# Mutating a minibinder against Oscillibacter FlgN

The target is the FlgN protein from Oscillibacter: MDGVYQAYLNLLRSLGESLDQLSVLAQKKVAAANGDDLMALDEIMKQEQAMTLAFRGMEQTREKLLEQLNCGNVPLSRLPERFPPQMQGQAREAVAALQKQYQNYRKDADAARLVLERHLREIDAIITEMGGAPAPEGGPGYVPPPPPDTPPSMKTDFRA

The starting minibinder is: SYQEQLKILQRLIKIARASPSRRVKEAAEEAAEVEEKSEPKLRIALFALLQLLLLDIQDEIIEIIERWFGRSKDDDDDDDD

A model of the two together, with the target as the first chain:
Amino acid sequence: MDGVYQAYLNLLRSLGESLDQLSVLAQKKVAAANGDDLMALDEIMKQEQAMTLAFRGMEQTREKLLEQLNCGNVPLSRLPERFPPQMQGQAREAVAALQKQYQNYRKDADAARLVLERHLREIDAIITEMGGAPAPEGGPGYVPPPPPDTPPSMKTDFRA
Amino acid sequence: SYQEQLKILQRLIKIARASPSRRVKEAAEEAAEVEEKSEPKLRIALFALLQLLLLDIQDEIIEIIERWFGRSKDDDDDDDD
């Protein structure tokens, strides 16, 4: 039983390390976008895709461990209360560290979103100038009305 | 080089066509129309598609991590994929 609690703390630590790595990648995304560095952006995308696979595995492990602890519906902030008394301090520290690591990642990810969204708007304007103009906003597209009847030279047949 | 960028674009189009995001899927079809264009147009299409995919992946990561804290970013019952 203590081994399951320790495995869960180790899992939180691993997630935190991944969030630190993601914070670095978010900062690199900003630099690559501002520097028009296509190859760097592609490499970062590959790394983040690999990390989503790792996160899905960690999520499965989390569900298994929380089920073994009978804590499947316990939010992370209250989870240290469920640990053995001698481990509760360690559990609070692990959760607090994870919360800080996530807050740092969210800050870096939100900054990256702003930069990428701005760059995408600039790119959309360039594409429009190159003759890839979008359909008019909010109006019906220019579509000729369908013909009101069948062409008379085709087989028009009242067979029912 | 042009050939390397074209190979990257073709790979990204395949990924983007599989995305549940309508914005990403539309970008994939716009990018597919560029493949025979000049290198500046190819490069611009690559930047657009790659950055859309990066935003999509970032949202997925945040959604996964938010579940650990007891709340999904999209708290409504979403259909996955």
């Amino acid at each position: 039983m203590d081994g399951v609690y320790q495995a869960y703390l180790n899992l939180l630590r691993s997630l935190g390390e991944s969030l630190d790595q993601l914070s670095v990648l978010a900062q690199k995304k900003v630099a690559a976008a501002n520097g028009d560095d296509l190859m760097a952006l592609d490499e970062i995308m590959k790394q983040e895709q690999a990390m989503t696979l790792a996160f899905r595995g960690m999520e499965q492990t989390r569900e298994k461990l929380l089920e073994q602890l009978n804590c499947g519906n316990v939010p992370l902030s209250r989870l240290p209360e469920r640990f053995p008394p001698q481990m509760q301090g360690q559990a609070r520290e692990a959760v607090a560290a994870l919360q800080k690591q996530y807050q740092n990642y969210r800050k870096d990810a939100d900054a990256a979103r702003l930069v990428l969204e701005r760059h995408l708007r600039e790119i959309d304007a360039i594409i429009t100038e190159m003759g890839g103009a979008p359909a008019p906003e909010g109006g019906p597209g220019y579509v000729p009305p369908p013909p009101p009847d069948t062409p008379p030279s085709m087989k028009t047949d009242f067979r029912a | 080089s042009y050939q390397e960028q074209l190979k990257i674009l073709q790979r990204l189009i395949k990924i983007a066509r599989a995305s549940p995001s309508r914005r990403v899927k539309e970008a994939a079809e716009e990018a597919a129309e560029v493949e025979e264009k000049s290198e500046p147009k190819l490069r611009i299409a690559l930047f657009a598609l790659l950055q859309l995919l990066l935003l999509d992946i970032q949202d997925e990561i945040i959604e996964i991590i938010e579940r650990w804290f007891g709340r999904s970013k999209d708290d409504d019952d979403d259909d996955d994929d």

All structures and binding effects described here, however plausible, are computed predictions rather than measurements.

## I15L/R43D/F69Y

Predicted engagement of the target by the I15L/R43D/F69Y variant is essentially unchanged. Y69 keeps an aromatic ring against target L76 and Y102 but loses L98 and Q99. D43 gives up a hydrogen bond to the backbone of target D36, and position 15 stays peripheral. The starting design remains the incumbent, the best so far and the base for each new variant.

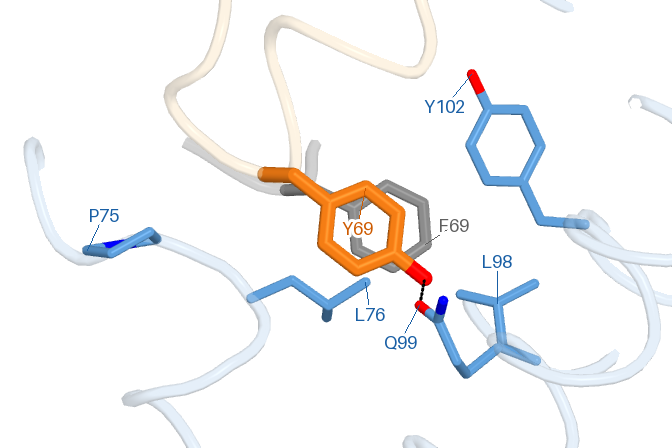
F69Y, with the old side chain gray, the new one orange, and target residues including L76, L98 and Y102 blue. Here and below, any dashes link polar atoms that lie close in one sampled model; the text goes by what most predictions agree on, which may be fewer bonds.

## I8N/A48L/I62W

With I8N/A48L/I62W, predicted binding stays put. W62 extends its position's contact with target R106 to Y105 and A109, and L48 reaches target I123. N8, however, lets go of target M39 and D42. Gains and losses may cancel, and the incumbent stays.

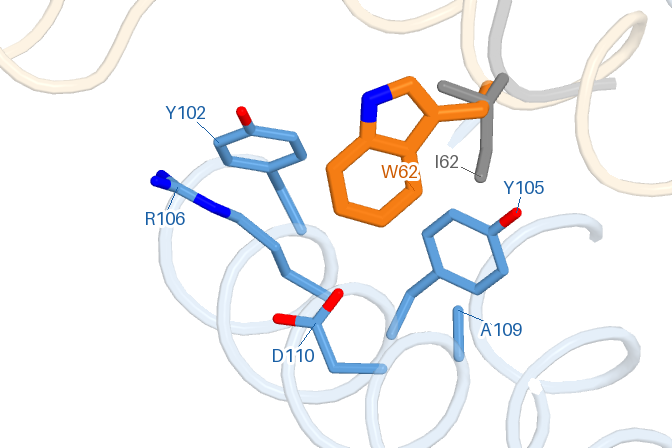
I62W beside target Y105, R106 and A109.

## Q5Y/K41E/I44A

Q5Y/K41E/I44A leaves the design a stronger predicted binder. A44 keeps target I127 but releases M130, which E41 touches as the lysine did. Y5 loses steady contact with target L38, while binder F47 gains target I123. A smaller residue at 44 may let helix 3 settle closer, but the contacts do not clearly explain the gain. All three mutations pass into the new incumbent.

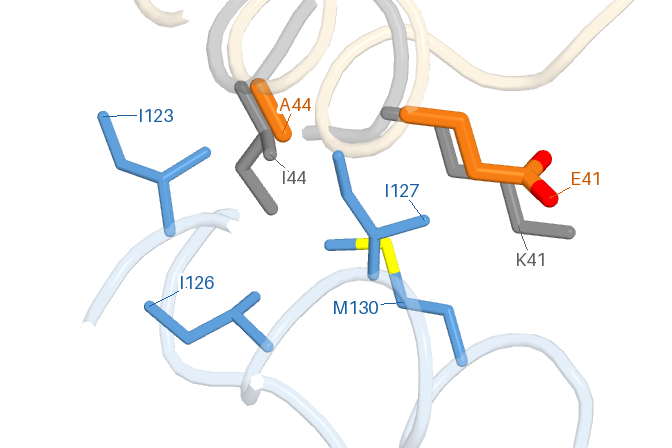
I44A and K41E near target I123, I127 and M130.

## L53M/D59S/D78H

With L53M/D59S/D78H on the binder, modelled binding is flat against the incumbent. M53 rests on target M45 as leucine did, and loop position 78 remains off the interface. S59 drops the salt bridge to target R113, suggesting that this pair contributes little. None of the mutations is kept.

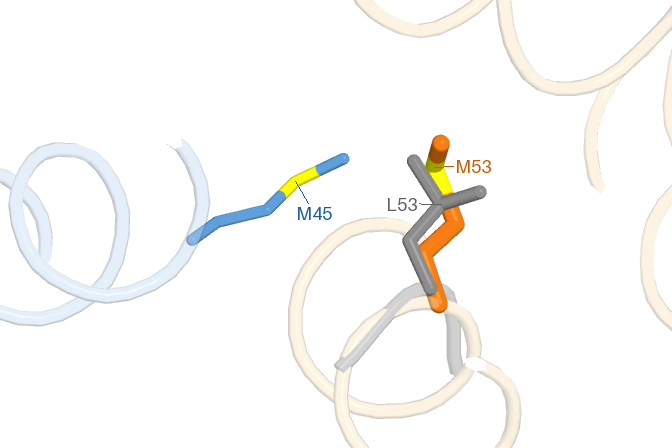
L53M beside target M45.

## R23K/I64R/R67H

The predicted affinity conferred by R23K/I64R/R67H roughly equals that of the incumbent, which stays. The salt bridge to target E59 passes from binder position 67 to R64, perhaps an even trade. R64 also gives up contact with target F55 and sits near the like charge of target R56. K23 makes no lasting contact.

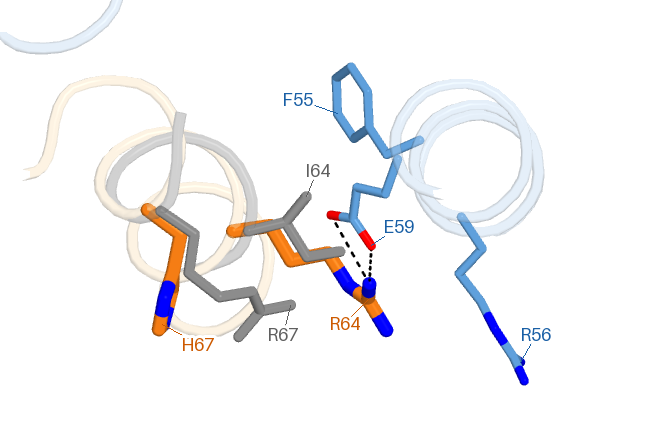
I64R and R67H with target F55, R56 and E59.

## R11Y/Q51S/L53N

If we introduce R11Y/Q51S/L53N, we see steady predicted binding. Y11 exchanges a salt bridge with target D42 for packing against K46, removing a possible repulsion from that lysine. S51 loses the hydrogen bond to target H119 but touches L116 and L120, and N53 still meets target M45. The incumbent stands.

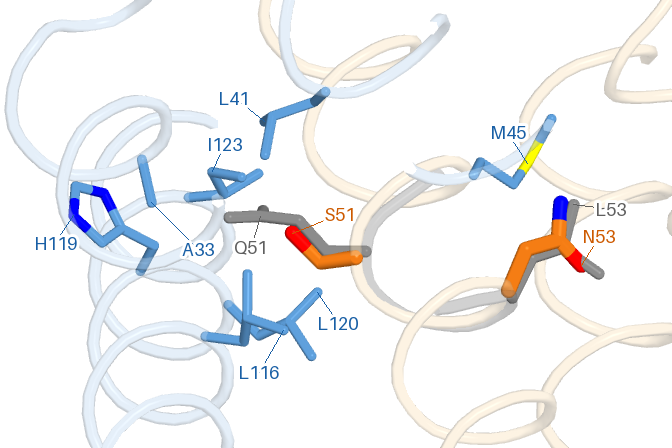
Q51S and L53N among target M45, L116, H119 and L120.

## R23K/L53E/D75T

Modelled engagement by the R23K/L53E/D75T variant holds about level, so it is set aside. Neither K23 nor T75 has a stable partner on the target. E53 lies against target M45 as leucine did, suggesting that this position is exposed enough to accommodate a charged tip.

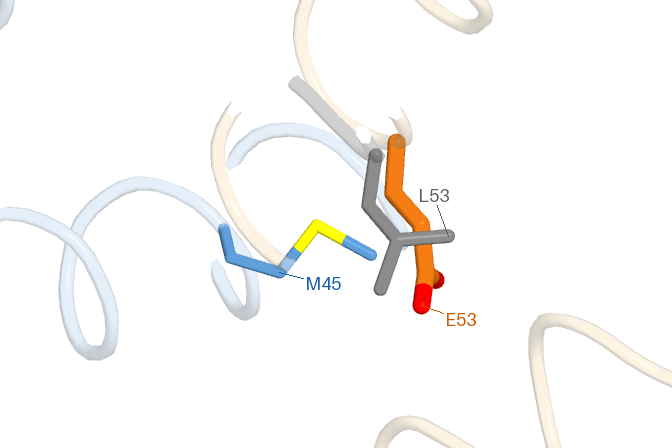
L53E next to target M45.

## A44R/L53D/Q58Y

With A44R/L53D/Q58Y, predicted binding goes down sharply. Binder Q58 hydrogen-bonds to target K29 and the backbone of A109, whereas Y58 only leans on Y105 and A109. The binder shifts, and new links from R44 to target D124 and from D53 to target Q49 do not compensate. Replacing a well-fitted amide with a bulky ring is a plausible cause, though it is not tested alone. The variant is dropped.

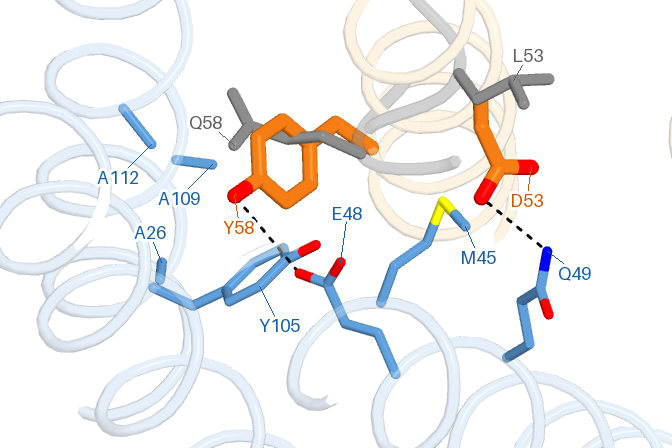
Q58Y and L53D with target M45, Q49, Y105 and A109.

## I15W/I62L/D74E

I15W/I62L/D74E leaves the design an about equally good binder in the prediction. W15 adds target Q49 to its contact with M45, and L62 adds target Y105 to R106, while E74 stays free. Binder I65 loses target L15. The added packing brings no net benefit, and the incumbent remains.

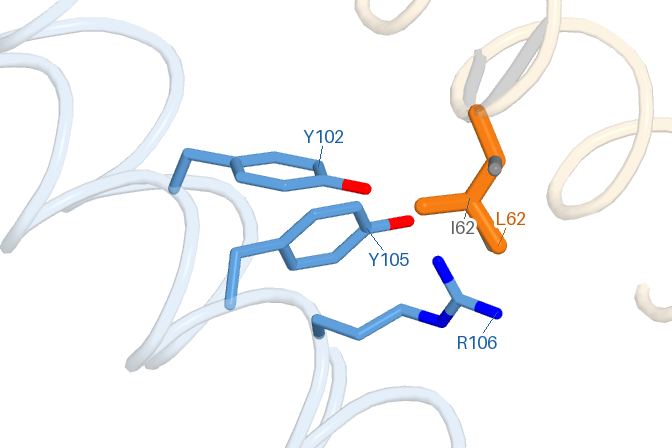
I62L beside target Y102, Y105 and R106.

## E39S/L50A/F69L

With E39S/L50A/F69L on the binder, computed binding is down against the incumbent. L50 covers target L41, D42 and M45, but alanine only grazes L38 and M45. L69 retains target L98 and Y102 while losing L76 and Q99. Binder position 39 has no steady contact either way, so reduced hydrophobic packing at 50, 69 or both probably explains the decline. The mutations are discarded.

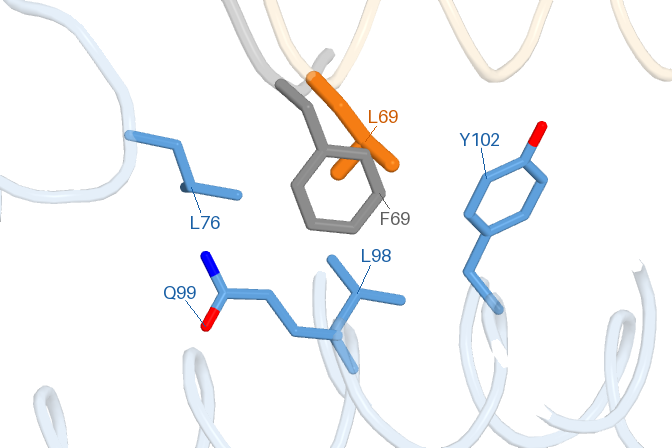
F69L among target L76, L98, Q99 and Y102.

## R23D/L46K/F69H

The predicted affinity conferred by R23D/L46K/F69H trails far behind that of the incumbent. H69 keeps only target Y102, losing L76, L98 and Q99. Histidine may be too small and polar for a pocket that accepts phenylalanine or tyrosine. K46 also places a charge against hydrophobic target L38, and D23 has no steady contact. The causes cannot be separated, and nothing is carried forward.

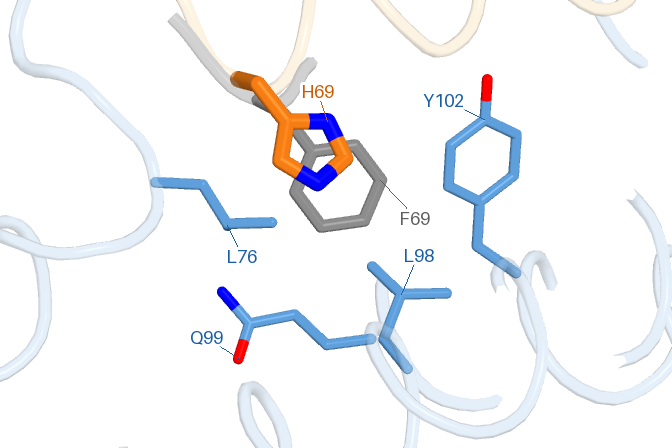
F69H with target L76, L98, Q99 and Y102.

## R23W/E33K/I61L

If we introduce R23W/E33K/I61L, we see tighter predicted binding. L61 keeps target L22, T52 and F55 and exchanges Y105 for E48. Nearby, binder I65 gains target Y105 and loses L15, while binder P40 reaches target M130. Leucine branches farther from the backbone and may fit this groove better, though W23 and K33, which lack steady target contacts, could act indirectly. This variant becomes the incumbent.

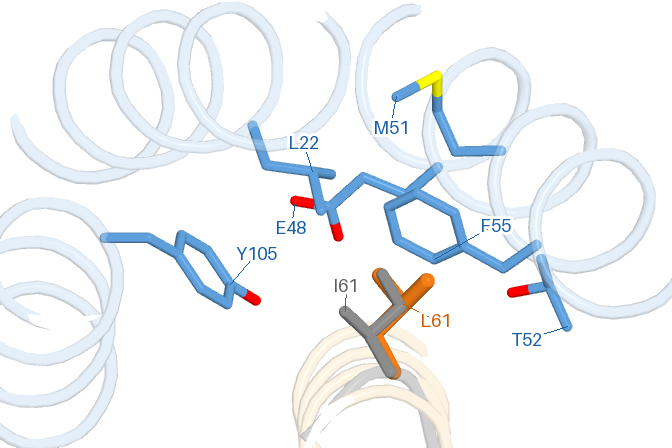
I61L among target L22, E48, T52, F55 and Y105.

## Y5F/E30D/D59A

Computed engagement by the Y5F/E30D/D59A variant is much the same. F5 touches target L38, as the incumbent's tyrosine now does, and D30 is off the interface. A59 removes the salt bridge to target R113, which again appears dispensable. The incumbent is retained.

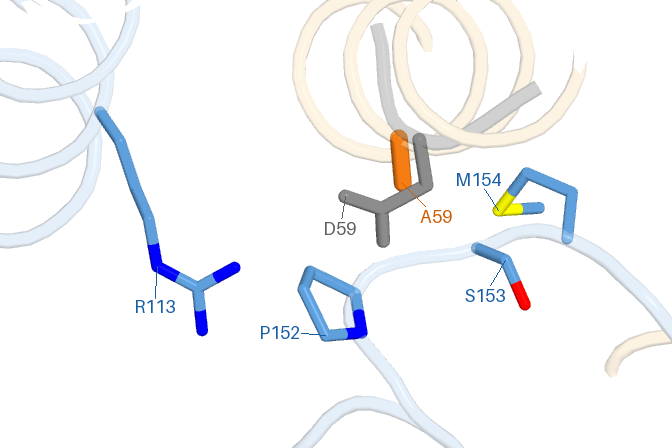
D59A near target R113, P152, S153 and M154.

## R43L/I57W/I65E

With R43L/I57W/I65E, predicted binding goes down. E65 forms hydrogen bonds to target Y102 and Y105 and a salt bridge to R106, but abandons L19 and F55. Those polar bonds may not repay the cost of putting a charge in a hydrophobic site. W57 also loses target M45 and E48 while gaining T52, and L43 loses the bond to target D36, so the cause may be shared. The variant is dropped.

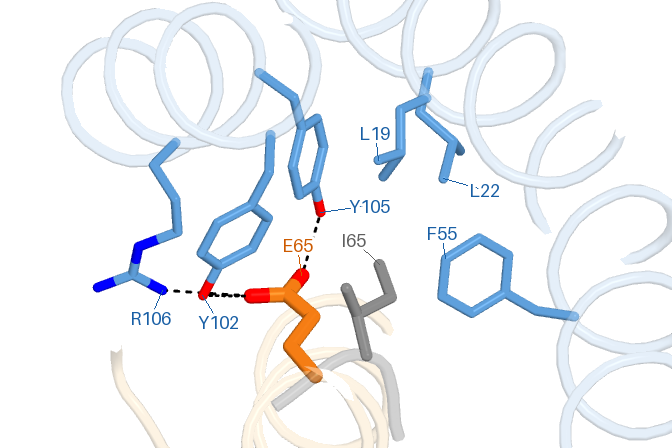
I65E among target L19, F55, Y102, Y105 and R106.

## R11Y/I62W/E66W

R11Y/I62W/E66W leaves the design a weaker predicted binder and is not kept. W66 loses glutamate's hydrogen bond to target Y102 and salt bridge to R106. W62 moves from target Y105 to Y102, and Y11 trades its bridge to target D42 for contact with M45 and K46. R11Y and I62W each appear in earlier neutral variants, so the trouble may be bulk at 66, especially with another tryptophan one helical turn away.

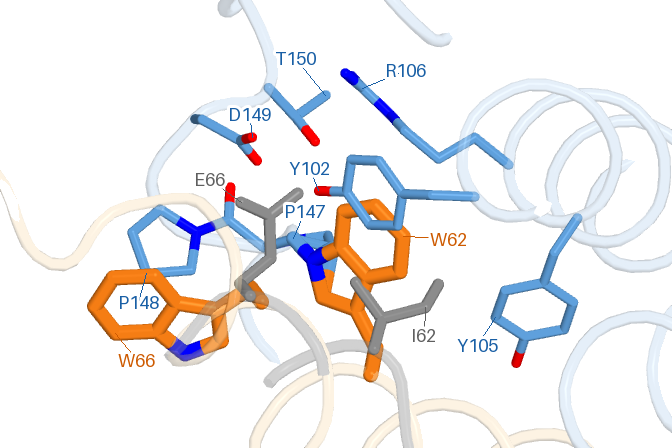
I62W and E66W near target Y102, Y105, R106 and P148.

## A48P/L50F/E66I

With A48P/L50F/E66I on the binder, modelled binding is level with the incumbent, which stays. The binder shifts, P48 meets target I123, and F50 adds target L38 to leucine's contacts. I66 loses the polar bonds to target Y102 and R106, so these seem either inessential or offset by the new packing.

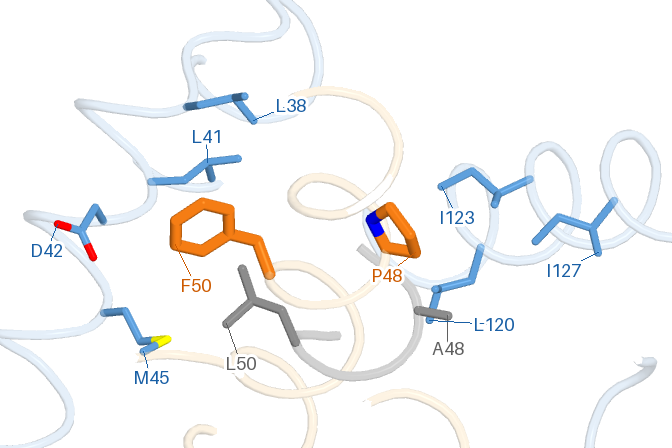
L50F and A48P with target L38, L41, M45 and I123.

## E4K/I15L/L46E

The expected affinity conferred by E4K/I15L/L46E trails that of the incumbent. K4 and L15 make firmer contact with target M39 and M45 respectively, and E46 still touches target L38, so these contacts do not explain the drop. As with L46K, a charge beside that leucine may be unfavorable, and target D36, D37 and D42 could also repel glutamate. The variant is set aside.

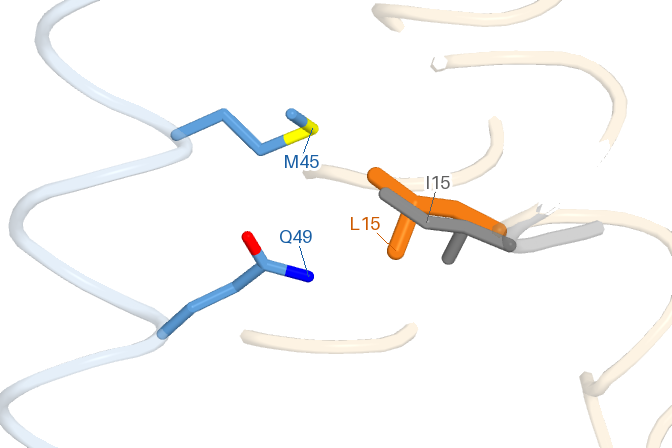
I15L beside target M45 and Q49.

## E30D/R43K/L46A

If we introduce E30D/R43K/L46A, we see steady predicted binding. K43 replaces the hydrogen bond to target D36 with packing against L38, and D30 only brushes target F158 and R159. A46 still reaches target L38, suggesting that size matters less here than staying uncharged. The incumbent holds.

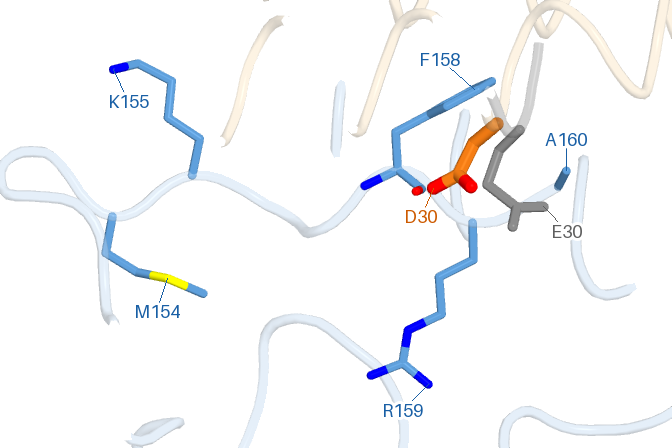
E30D near target F158 and R159.

## The resulting design

The best design carries Q5Y/K41E/I44A and R23W/E33K/I61L, and is predicted to bind better than the starting design, with a confidently modelled interface.

Its sequence is: SYQEYLKILQRLIKIARASPSRWVKEAAEEAAKVEEKSEPELRAALFALLQLLLLDIQDELIEIIERWFGRSKDDDDDDDD

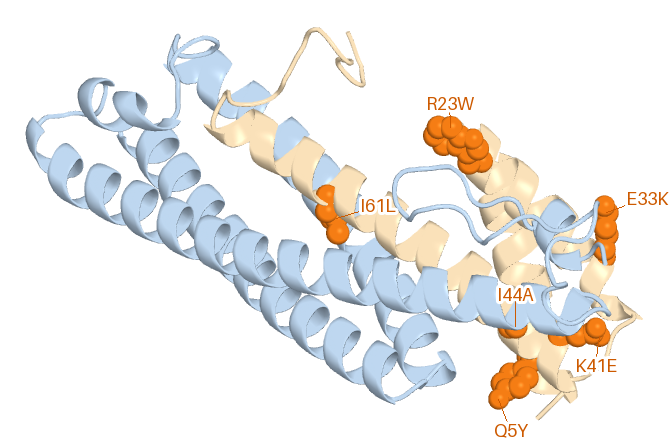
The whole final complex, with the target pale blue, the binder pale orange and the side chains changed from the start as orange spheres.

## What FlgN wants from a binder

The predictions favor a long, mostly hydrophobic face on binder helix 3, although every variant combines mutations, so individual roles are inferred. At one end, binder F47, L50, L54 and I57 cover the target surface around L38, L41 and M45, and position 50 appears to prefer a large nonpolar side chain. At the other, L61 and I65 supply aliphatic packing around target F55, and W68, never varied, lies against target L11, L12 and L15. Position 69 does best with phenylalanine or tyrosine beside target L76 and Y102. Between the two ends, Q58 looks worth keeping for its hydrogen bonds to target K29 and A109.

The improved variants include modest changes of shape, alanine at 44 and leucine at 61, while extra contact elsewhere often brings no predicted gain. Binder positions 43, 53 and 59 each tolerate several side chains. The predictions favor avoiding charge at 46 or 65, a bulky ring at 58, paired tryptophans at 62 and 66, and smaller side chains at 50 or 69.